Engineer: The target is thioredoxin from Mycobacterium tuberculosis: TDSEKSATIKVTDASFATDVLSSNKPVLVDFWATWCGPCKMVAPVLEEIATERATDLTVAKLDVDTNPETARNFQVVSIPTLILFKDGQPVKRIVGAKGKAALLRELSDVVPNLN

The starting nanobody, numbered sequentially along its chain, is: QLQLVESGGGLVQAGGSLRLSCTASGRSQAMGWFRQGPGKEREFVARIRWSDGSTYYADSVKGRFTISRDNAKNTLYLQMNSLKSEDTAVYYCAASDFEYTRSAKLFDSWGKGTRVTVSS

Structure prediction before any mutation:
Amino acid sequence: TDSEKSATIKVTDASFATDVLSSNKPVLVDFWATWCGPCKMVAPVLEEIATERATDLTVAKLDVDTNPETARNFQVVSIPTLILFKDGQPVKRIVGAKGKAALLRELSDVVPNLN
Amino acid sequence: QLQLVESGGGLVQAGGSLRLSCTASGRSQAMGWFRQGPGKEREFVARIRWSDGSTYYADSVKGRFTISRDNAKNTLYLQMNSLKSEDTAVYYCAASDFEYTRSAKLFDSWGKGTRVTVSS
């Protein structure tokens, strides 16, 4: 499996504009923290999606403890929160931990070919 | 924005105790204490979340300080035990809509501070 290598990318306050807002692909950003139990439950689901849907979607992770500016800019007041960015705009927000099927269903309205 | 008023600061001998209070004009998702010593940057001390009462402490105060709240009175407390000279600072009450945060940049409401001086 790819469990020892991550298919997700790390983003920061400094890299967000380049890696997320300027991306040619939709970017699903996971706002998380190391102490957050529900965030840990979502992480393996996101790795699966990132691996399986790499051609249609980029999955990024942003640690809110060390990146407060982006968390403020997008008003991420609770975690885990996922925000899908498309063409530099936040187009879908998913609050709380969700299973893979639920996440793909939520995203399919905005990112075609997520089958 | 919340109005926050701290009280309870003063002069205390090393090894002693003080309890700080902060009265808030309303409720927020997190409240906390920061402090600023002479010539130093403001630093995080402790935070408590409204939703579940969970707390987080800076390493320098863990085991000596206890943050708590009285939701009926919208009052935040900081019990400071085993005080040291390095605890000398102006202590600020702060409030945030970001329930998880320990970063000063995410606290939007601030009190004017209460001075704590720990003498040897």

Analyst: None of these binders has been made or assayed, so all structures and binding effects are predictions.

Engineer: The first trial is D97Y, at a binder aspartate that only grazes the target's V77. What happens?

Analyst: Predicted binding is weaker, and the starting sequence remains the working design. The variant has no reliable modelled pose, so its contacts can't explain the loss.

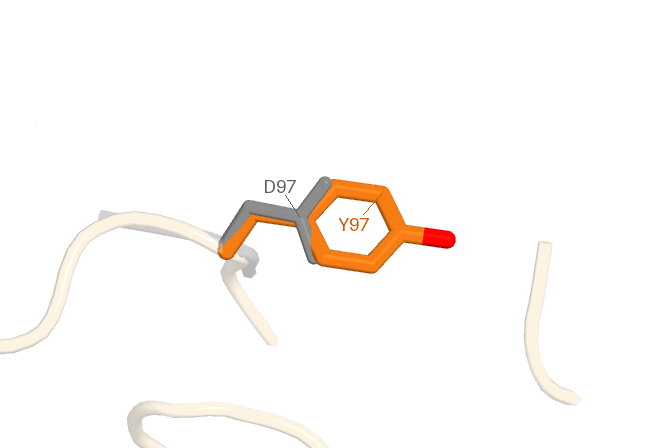
D97Y is shown with the old side chain gray and the new one orange, with no target residue (blue in these close-ups) near enough to draw. In every panel, a dashed line is a polar contact in that particular model; a bond that most other predictions lack is treated as absent in the text.

Engineer: The binder's K105 forms a salt bridge with target E69 and a backbone hydrogen bond to target R72. How does K105R fare?

Analyst: It comes out behind in the prediction, so lysine stays. The new contacts are uncertain. Arginine keeps the positive charge, which suggests that its larger, flatter tip may be the difficulty.

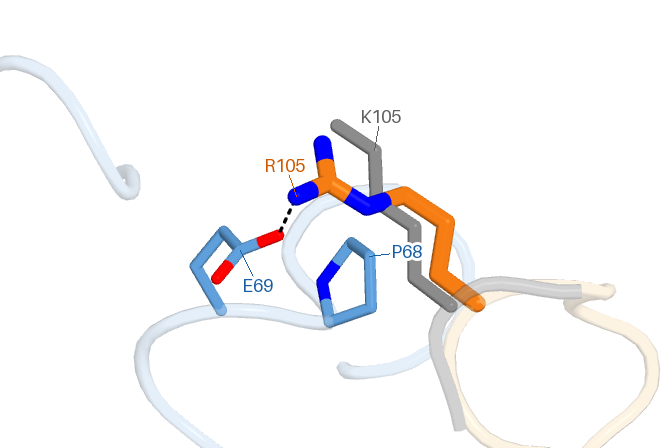
K105R is shown with target residues P68 and E69.

Engineer: What about F98L? That binder phenylalanine rests against the target's R72, Q75, V76 and V77.

Analyst: The swap is predicted to impair binding and is dropped. No dependable pose emerges. Leucine is still hydrophobic, but it may be unable to cover this patch as a broad aromatic ring does.

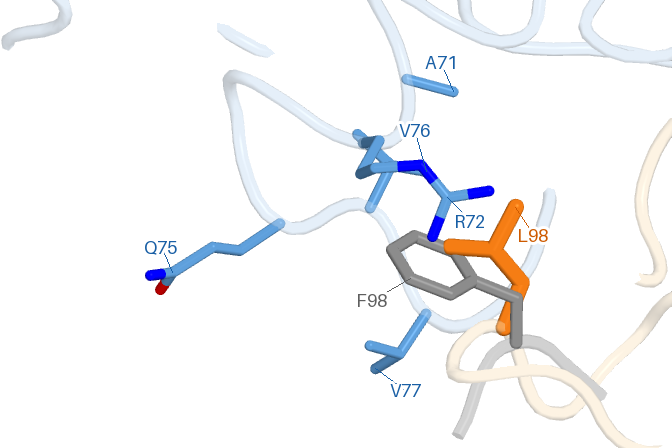
F98L appears beside target residues A71, R72, Q75, V76 and V77.

Engineer: Back at binder D97, with its glancing contact to target V77, what does D97L do?

Analyst: It is computed to be unfavorable, so aspartate remains. The variant can't be placed reliably. Since tyrosine and leucine both lose, a small or charged residue here may help shape the binder's loop.

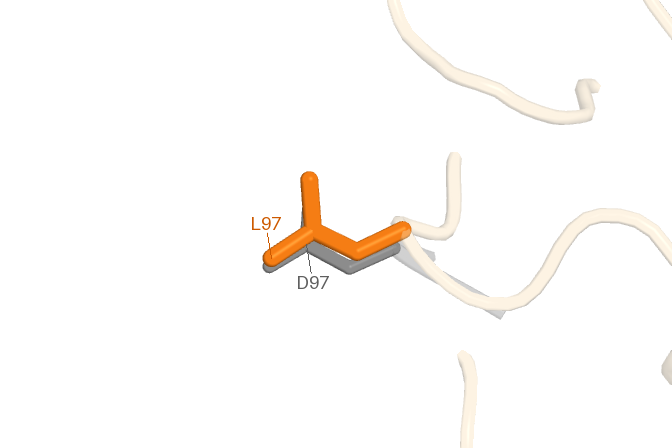
D97L is shown with no target residue close enough to draw.

Engineer: Binder L106 lies against P68 and R72 on a target helix. What comes of L106Q?

Analyst: Predicted binding weakens, and the working design keeps leucine. The bound arrangement is unresolved, but a polar amide plausibly suits the proline ring and the arginine's hydrocarbon stem less well than leucine does.

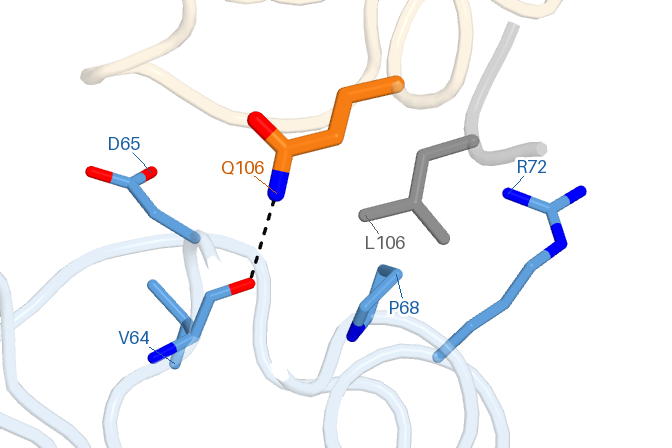
L106Q is shown among target residues V64, D65, P68 and R72.

Engineer: And D108G, where the binder's aspartate makes a salt bridge with target R72?

Analyst: That trial falls behind in the prediction, so D108 stays. There is no trustworthy pose to inspect. Glycine cannot form the salt bridge and also makes the backbone more flexible, and either could contribute.

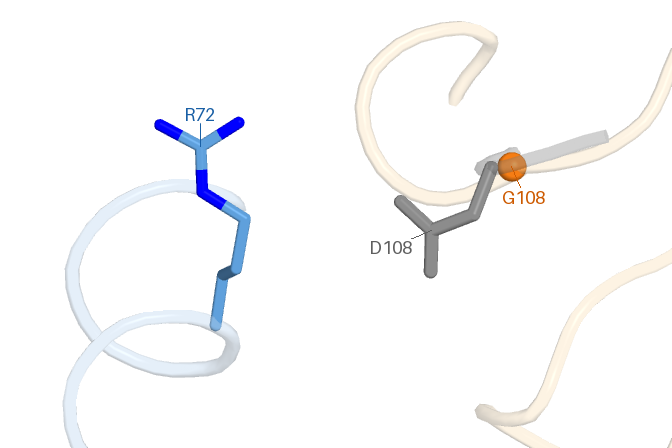
D108G appears with target residue R72.

Engineer: The binder's R102 has a salt bridge to target D65. How does R102F compare?

Analyst: It is predicted to impair binding and isn't kept. Where the phenylalanine would sit is unclear, but it has no charge to offer D65, so losing that pairing is a likely cause.

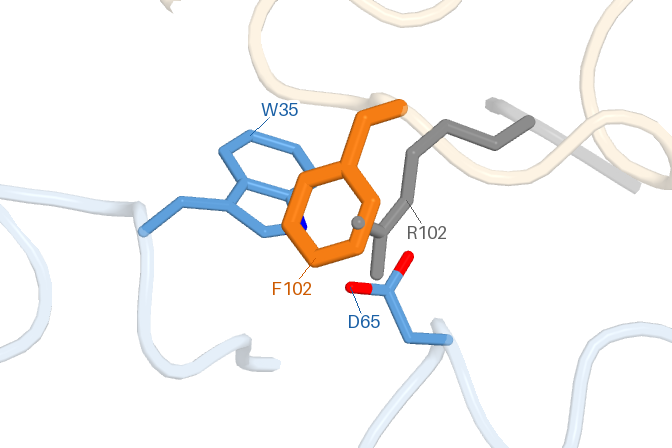
R102F is shown with target residues W35 and D65.

Engineer: Binder A30 has no consistent contact with the target. What is the result of A30G?

Analyst: Predicted binding is stronger, and A30G enters the working design. Glycine makes no consistent contact either, so contacts don't explain the gain. It may allow a backbone shape that suits the neighboring binder loops.

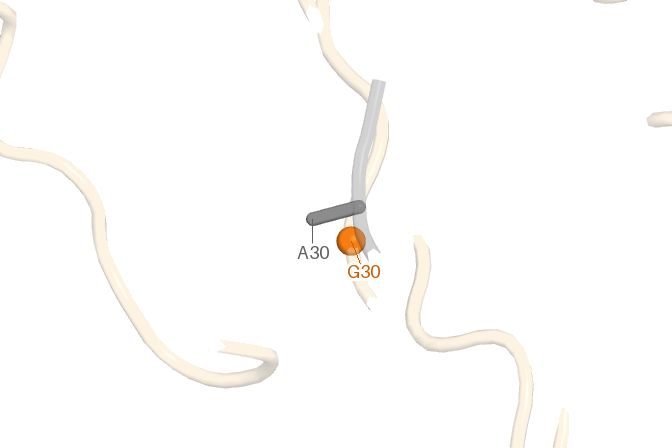
A30G is shown with no target residue near enough to include.

Engineer: Then comes G30V, replacing that binder glycine, which has no lasting target contact. How does it do?

Analyst: It is computed to be strongly unfavorable, so glycine is retained. No convincing pose is found. The order of glycine, then alanine, then branched valine suggests that this position has little room or needs backbone freedom.

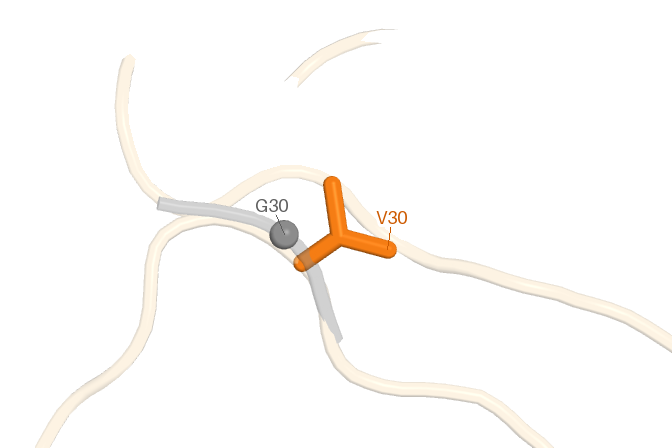
G30V appears with no target residue in drawing range.

Engineer: Binder E99 makes a backbone-to-backbone hydrogen bond with target V77 and leans on target S78. What does E99N change?

Analyst: It comes out slightly ahead in the prediction and joins A30G in the working design. Asparagine keeps both contacts, which leaves the small gain unexplained. A bond between backbones can survive a change of side chain, as it does here.

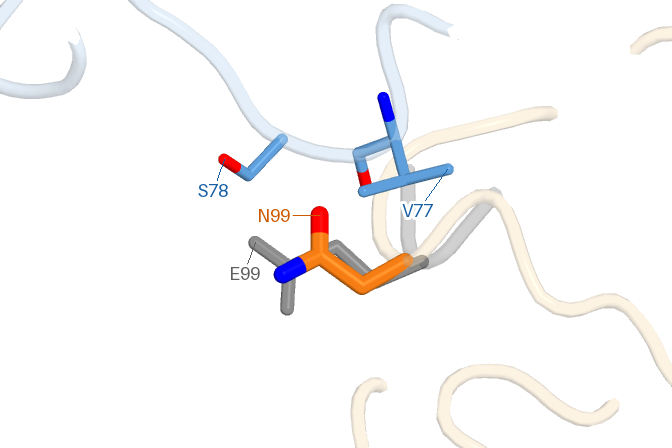
E99N is shown beside target residues V77 and S78.

Engineer: What about R47M? The binder's arginine only brushes the target's W35.

Analyst: Predicted binding is much weaker, so R47 stays. The variant lacks a reliable pose, and such a light contact hardly accounts for so large a loss. Arginine may help support the binder's own loops.

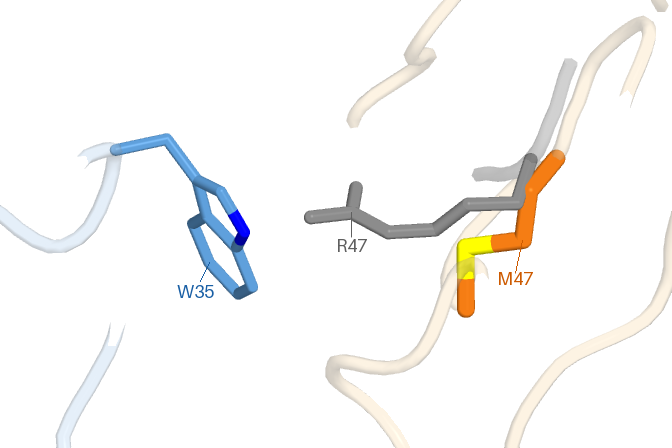
R47M appears with target residue W35.

Engineer: Binder Q29 doesn't touch the target in any sustained way. How does Q29S turn out?

Analyst: It is predicted to improve binding greatly, making the working design Q29S+A30G+E99N. Serine has no sustained target contact either, and elsewhere binder S103 loses its contact with target P68. Neither observation explains the gain, though a smaller side chain might let the binder's loops settle more favorably.

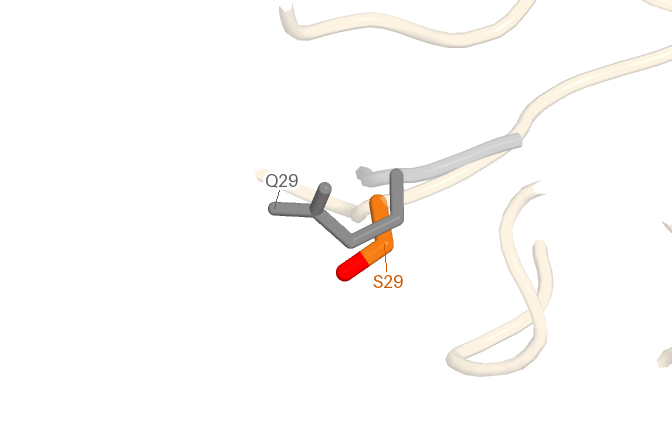
Q29S is shown with no target residue close enough to appear.

Engineer: In this working design, binder K105 rests on target P68 and has its backbone hydrogen bond to target R72. What follows from K105Q?

Analyst: Predicted binding is essentially unchanged, and the swap isn't carried forward. Glutamine keeps the hydrogen bond but loses the P68 contact, while binder S103 regains P68 and hydrogen-bonds to the backbone of target D65. These changes may offset each other. Positive charge seems dispensable here, and arginine's earlier loss, on the starting design, may reflect its shape.

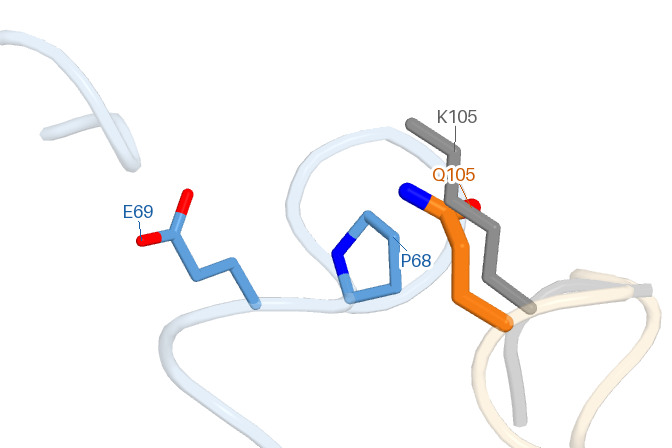
K105Q is shown with target residues P68 and E69.

Engineer: And F98K, at the binder ring that still lies against the target's R72, Q75, V76 and V77?

Analyst: It comes out far behind in the prediction, so phenylalanine stays. Lysine's contacts can't be assigned with confidence. Like leucine, it lacks the ring, and it may also bring a positive charge uncomfortably near target R72.

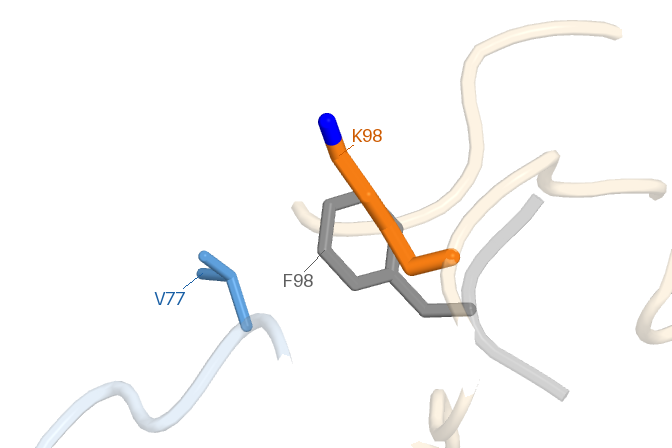
F98K is shown with target residue V77, with the old binder laid onto the new pose.

Engineer: Which design is best overall?

Analyst: Q29S+A30G+E99N, which has far stronger predicted binding than the start and a confidently modelled interface. Its sequence is: QLQLVESGGGLVQAGGSLRLSCTASGRSSGMGWFRQGPGKEREFVARIRWSDGSTYYADSVKGRFTISRDNAKNTLYLQMNSLKSEDTAVYYCAASDFNYTRSAKLFDSWGKGTRVTVSS

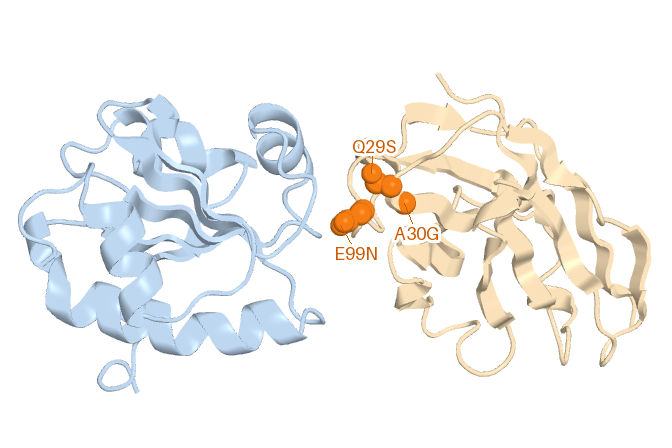
The whole final complex is shown with the target pale blue, the binder pale orange and the side chains that differ from the start as orange spheres.

Engineer: So what does this target want from a binder?

Analyst: The predictions favor aromatic rings against the target's loops. Binder F98 covers target R72, Q75, V76 and V77, and neither leucine nor lysine can stand in for it. Binder Y100 touches target W35, V64, V77, S78 and I79 and hydrogen-bonds to the backbone of V76, while binder Y56 also meets W35, although no trial varies either tyrosine. Binder position 99 pairs its backbone with target V77, with asparagine slightly preferred to glutamate.

Around that core, the predictions favor a hydrophobic binder L106 against target P68 and R72, along with complementary charges: binder R102 for target D65, and binder D108 for target R72. Binder position 105 accepts lysine or glutamine, but arginine is disfavored.

Residues with little or no target contact matter too. The clearest predicted gains come from small binder residues, serine at 29 and glycine at 30. The predictions argue against valine at 30, methionine in place of R47, tyrosine or leucine in place of D97, and giving up the salt bridge at either 102 or 108.